# Substitutions in a minibinder against a Calocera galactose-binding like protein

The target was a galactose-binding like protein from Calocera.

Target sequence: MTSLLDTSSPVIKASSTLDRASHRKNIIDRNTDTCWASANGSPQWVSFTLPKPALLKSVSLTFQGGFVATEVIISTSATSSNSKPVATIYPQDNNFRQTFKIEGDDVRIEGAVRLEFPKSSDFFGRVVLYDLDLLGDWVGDNGDATES

Starting binder sequence: MKESEEDKEIIERFWKKFRRIRKEFRELDGKAKESKDGKEIKKEYKRLRFSFQILQEHFLKFYESNGGNNSKLNELAEKFKEFREKLEIKVKQ

The predicted pose of the binder on its target:
């Protein structure tokens, strides 16, 4: 099991950004002093483009308390405009790193993986995210590179 | 001097967020007295400062849009200034 984000350096998109210091790339720079902060309003989202398919095992997030996405809908969209929801998790409104084990035996993700934040613990809808990771296994990197 | 019901609700939301940040500051002060990891404590103060800066910037935009004649906004602005100074001391220690 590995970080799918650290091992792929994905293209990152976000629904909005408060300012340049709160840039979306800060979500995966593994620096606890930097974060992504959205503009006001709901919903918010972030998206990561994966280079190949993976099996999602867990999701870890560190928010700023008071600016927590208290519902996170995870979806995947390989090549079509139709996204497929694969999990929903419910972070608590606190400052701690929270890790959510993804239920199911083979939750496949590929292409654009989107984490949608339909609501925030912030009255004004802002989300502040210091760190996000997708933990799992690359399809093919676990011995599949020569066997497919 | 003029206050809509919507403005009263928004002002209360600013107070609520501020009270939460002050509560976190007090808890962090208590943790700091017992901790041997000063670097980690300093990082926590920096994250709290960032949380407060977000609130301040949003408040400033609201304050500028509503003018300086609202006594509740002026009180909150003074409280924000006092707290920012306290928080900067802790970050710089």

All structures and effects on binding were predicted by computer rather than measured.

## R47S

The first step replaced R47, on the binder's second helix, which lay against target Y130. Predicted binding after R47S was much weaker than for the starting design, which remained the reference. The variant could not be placed reliably on the target, perhaps because serine is too short to cover the tyrosine ring.

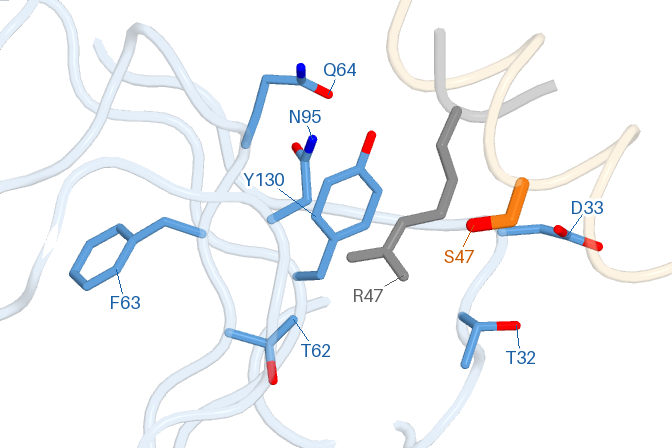
R47S near target T32, Q64 and Y130, with the old side chain in gray, the new one in orange and target residues in blue. Dashes in these pictures mark polar contacts in a single prediction; some don't hold up in repeat predictions, and the text doesn't count them.

## R20K

R20, on the binder's first helix, rested on target G65 and held D93 through a salt bridge and a backbone hydrogen bond. The predicted effect of R20K was strongly unfavorable, and no dependable binding mode emerged. Lysine retains the charge, so the site probably needed arginine's reach and its flat guanidinium group, which can donate hydrogen bonds in several directions.

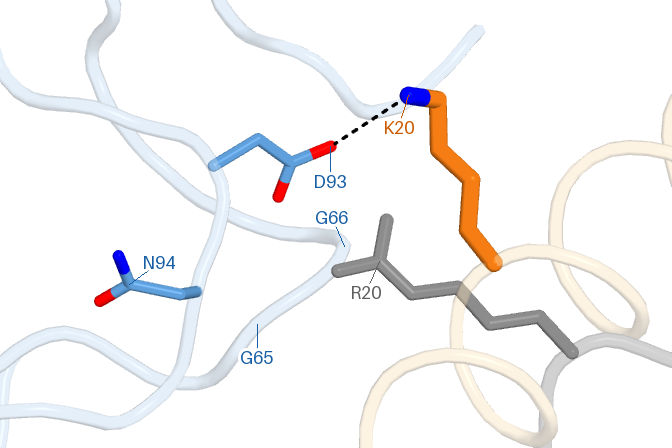
R20K beside target G65, G66 and D93.

## K17Y

Binder K17, a turn earlier, hydrogen-bonded to the backbone of target G66, leaned on F67 and formed a salt bridge with D122. With K17Y in place, the target was predicted to be engaged far less well than by the reference. The variant's position was uncertain, but a bulky, neutral ring would plausibly suit this acidic site poorly.

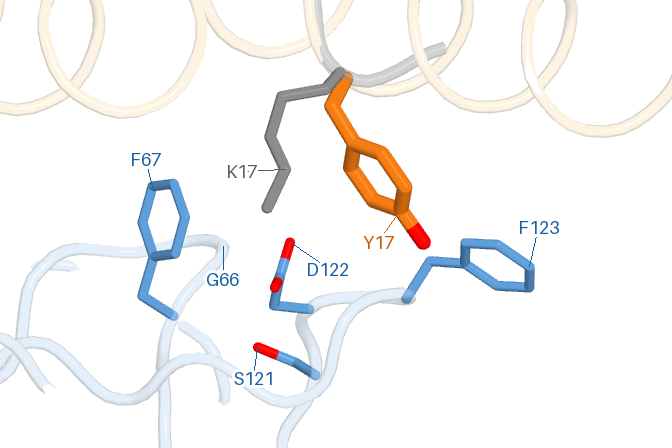
K17Y, superimposed on the reference pose, beside target G66, F67 and D122.

## R20M and E57D

This step changed the binder's D93 partner, R20, together with second-helix E57, which had no persistent target contact. The pair was computed to be strongly destabilizing for binding, and the complex was poorly defined. Methionine cannot form a salt bridge, which could explain the loss, although a contribution from E57D was not excluded.

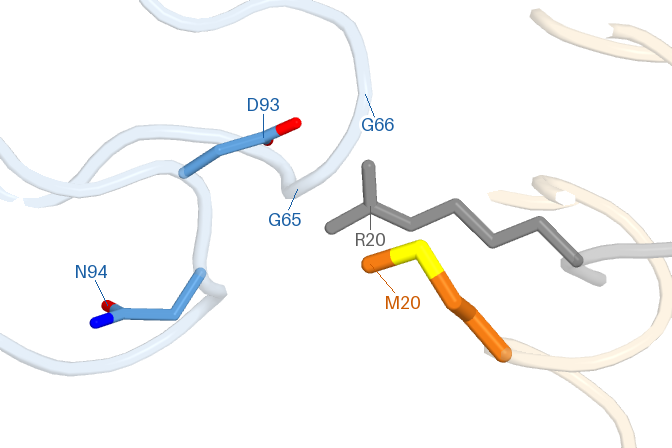
R20M beside target G65, G66 and D93.

## E9S

E9, early in the binder's first helix, only grazed target F123. Predicted binding after E9S was about the same, and the reference was kept. Serine made no lasting contact, suggesting that the glutamate had contributed little.

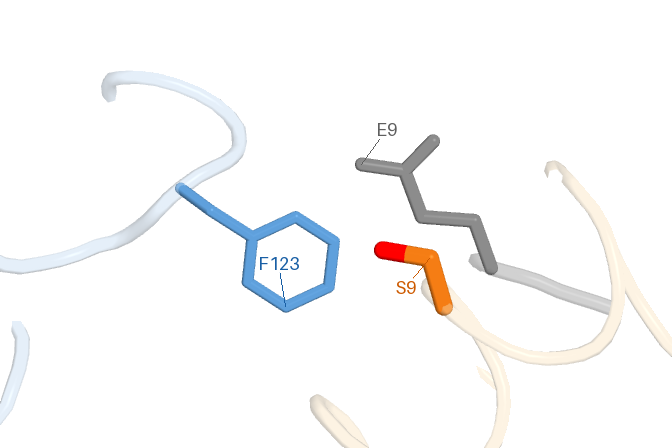
E9S near target F123.

## R47A

This step placed alanine at binder position 47, where arginine covered target Y130. The computed effect on binding was highly unfavorable, with no reliable placement. Serine and alanine differ in polarity but fared alike, pointing to the loss of arginine's length or charge as the common cause.

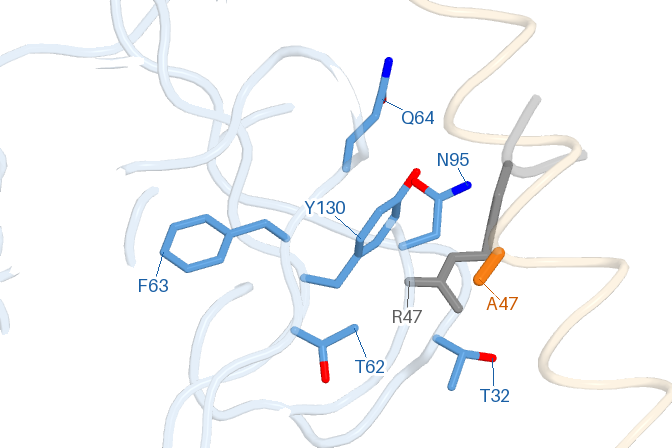
R47A near target T32, Q64 and Y130.

## R13L

R13, on the binder's first helix, lay against target F123. With R13L in place, the target was engaged about as well as by the reference in the model, and the substitution was not retained. Leucine also met F123, so this contact apparently required nonpolar surface more than charge.

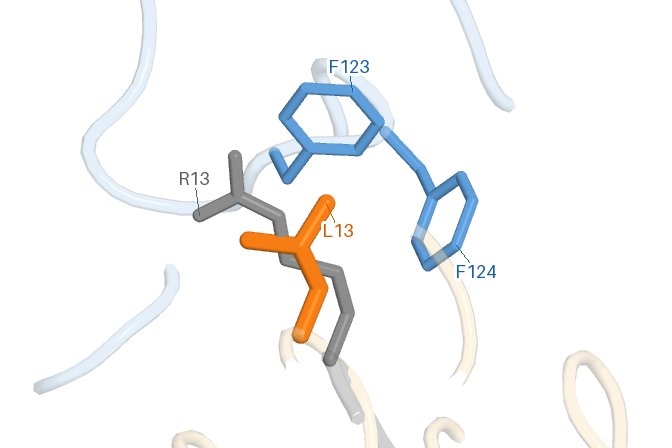
R13L beside target F123 and F124.

## F50E and S51N

These neighbors on the binder's second helix touched target C35 (from F50) and Q64 (from S51). Together, the substitutions were predicted to destabilize binding severely, and the binder's placement became unreliable. Moving a charge onto a largely nonpolar patch was a plausible cause, but the two effects were not separated.

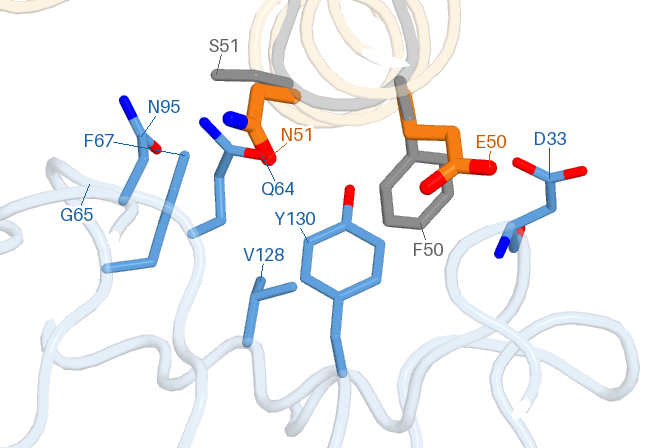
F50E and S51N, superimposed on the reference pose, near target Q64, F67, V128 and Y130.

## H58N

H58, further along the binder's second helix, hydrogen-bonded to target N40 and rested on F124. Predicted binding after H58N was much stronger, and the variant became the reference. Asparagine kept the same partners, so the contacts did not explain the gain. Its smaller amide may simply have fitted better between the target's loops.

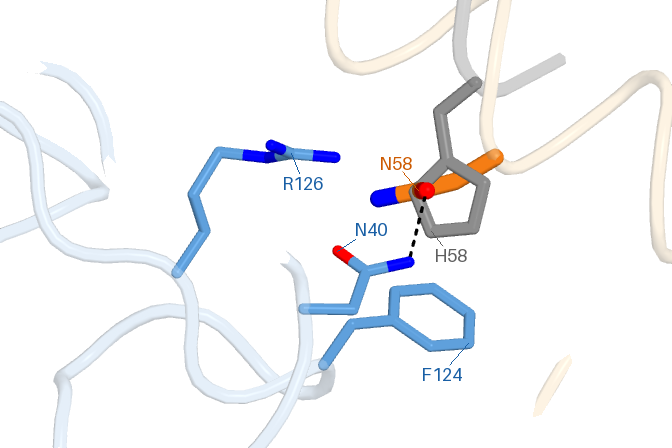
H58N among target N40, F124 and R126.

## L55S

L55, on the binder's second helix, had no sustained contact with the target. The predicted effect of L55S was favorable, and it joined H58N in the reference. Serine only brushed target F67, while binder R20 gained a contact with target G66. Removing the leucine may have let the helices settle differently, an indirect benefit.

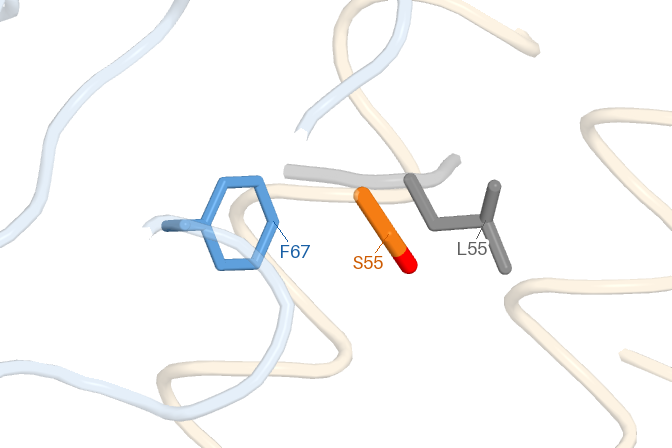
L55S near target F67.

## R20Y and E24R

In the reference, binder R20 spanned target G65, G66 and D93, and binder E24, a turn later, hydrogen-bonded to target N95. With R20Y and E24R in place, modelled engagement was far poorer. Tyrosine retained only the G65 contact, and the new arginine scarcely reached N95. Either loss of polar bonding could have contributed.

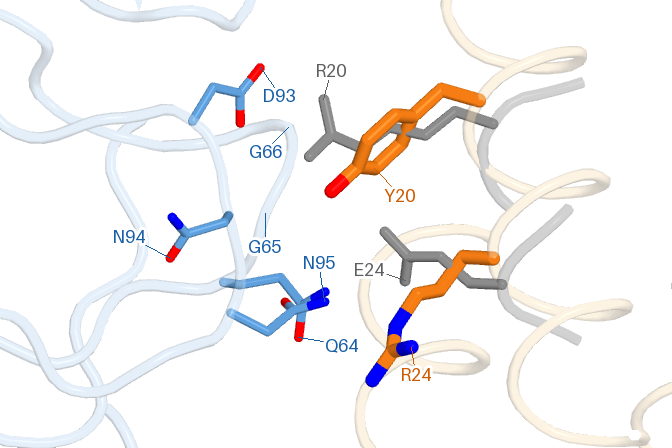
R20Y and E24R near target G65, G66, D93 and N95.

## R20H and S51N

This step altered binder R20, which anchored target D93, and binder S51, which touched target Q64. The combination was predicted to be strongly destabilizing for binding. Histidine made no stable contact, whereas N51 kept Q64, reached F67 and hydrogen-bonded to the G65 backbone. Binder N58 also gained a hydrogen bond to target R126. These additions apparently could not offset the lost arginine, although S51N was never tested alone.

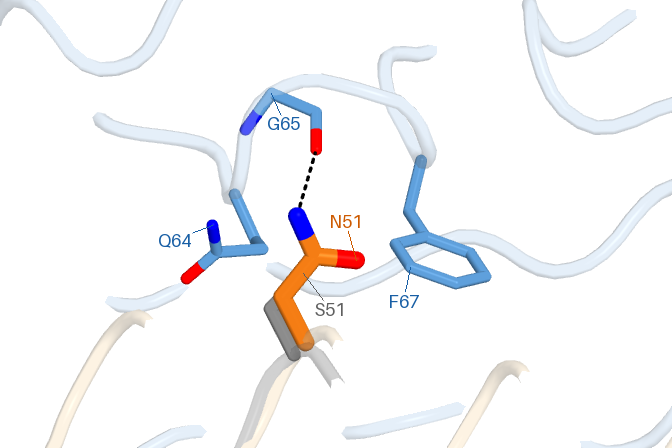
S51N beside target Q64, G65 and F67.

## E9Q and I54K

Binder E9 lightly touched target F123, while I54, on the second helix, sat against target L18 and F67. Predicted binding after E9Q and I54K was much weaker, with no well-defined complex. Because position 9 had tolerated serine, the likelier cause was a charged lysine among hydrophobic residues.

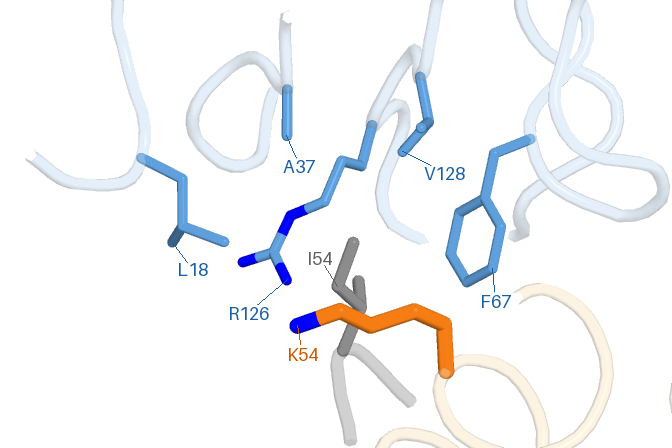
I54K among target L18, F67, R126 and V128.

## F14H and K43I

F14, on the binder's first helix, contacted target F124, and K43, on the second, lay against target D33. Their joint replacement had a favorable predicted effect and was carried into the reference. H14 kept the F124 contact, and I43 rested on target T32.

Elsewhere, binder K46 formed a salt bridge with target D33. Binder N58 left target F124 and hydrogen-bonded to R126, while a salt bridge between binder E57 and that arginine, present in the previous reference, disappeared. The gain may have reflected this rearrangement and could not be assigned to either substitution alone.

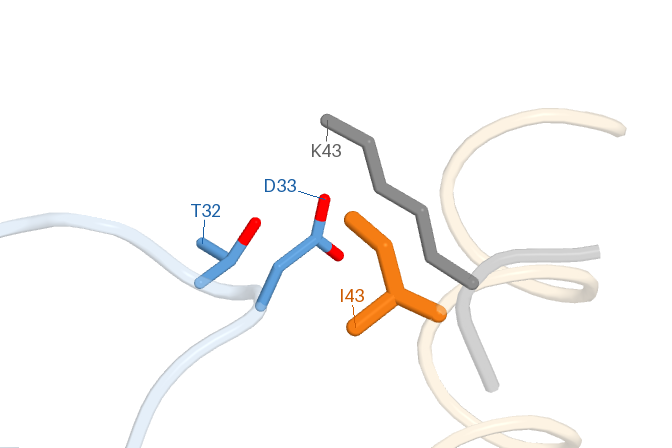
K43I beside target T32 and D33.

## K17M and V91A

Binder K17 bridged target G66, F67 and D122, whereas V91, on the third helix, made no regular target contact. With K17M and V91A in place, the target was predicted to be engaged much less well than by the reference. Methionine still touched G66 and F67 but lost the hydrogen bond and salt bridge, and A91 remained out of contact. As with K17Y, the missing ammonium group was the probable cause, though V91A might have affected the fold.

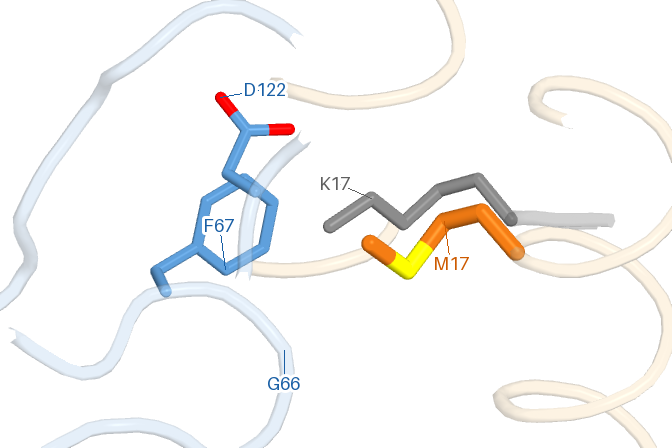
K17M beside target G66, F67 and D122.

## The resulting design and the target's preferences

The best design carried F14H, K43I, L55S and H58N. It was predicted to bind far better than the starting design, with a confidently modelled interface.

Final binder sequence: MKESEEDKEIIERHWKKFRRIRKEFRELDGKAKESKDGKEIKIEYKRLRFSFQISQENFLKFYESNGGNNSKLNELAEKFKEFREKLEIKVKQ

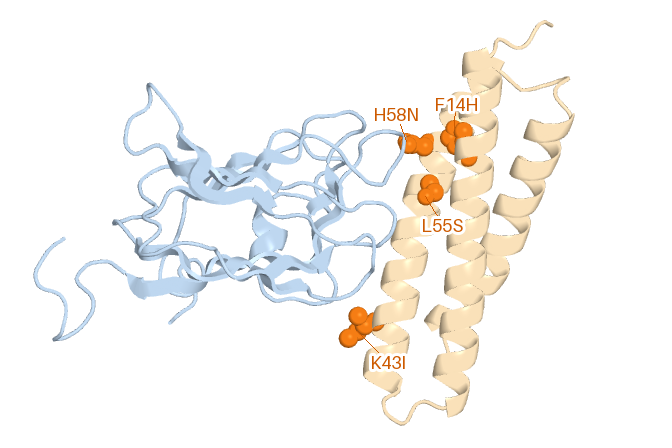
The final complex, with the target in pale blue, the binder in pale orange and side chains that differ from the start as orange spheres.

On the binder's first helix, the predictions favored lysine at 17 and arginine at 20, pairing with target D122 and D93 and reaching the G65–G66 loop. E24 added a hydrogen bond to target N95. Binder residues 9, 10, 13 and 14 covered target F123 and F124, where positions 9 and 13 tolerated change.

On the second helix, they favored arginine at 47, lying on target Y130 and bonded to the T32 backbone, and asparagine at 58, bonded to target N40 and R126. Serine was preferred to leucine at 55, and I43 and H14 were favored as a pair. Paired substitutions suggested keeping binder F50 hydrophobic against target C35, A37 and V128, and likewise I54 against target F67.

The predictions argued against shortening binder R47, removing the charge of K17, or replacing R20, even with lysine. Less directly, they also argued against placing a charge at binder position 50 or 54.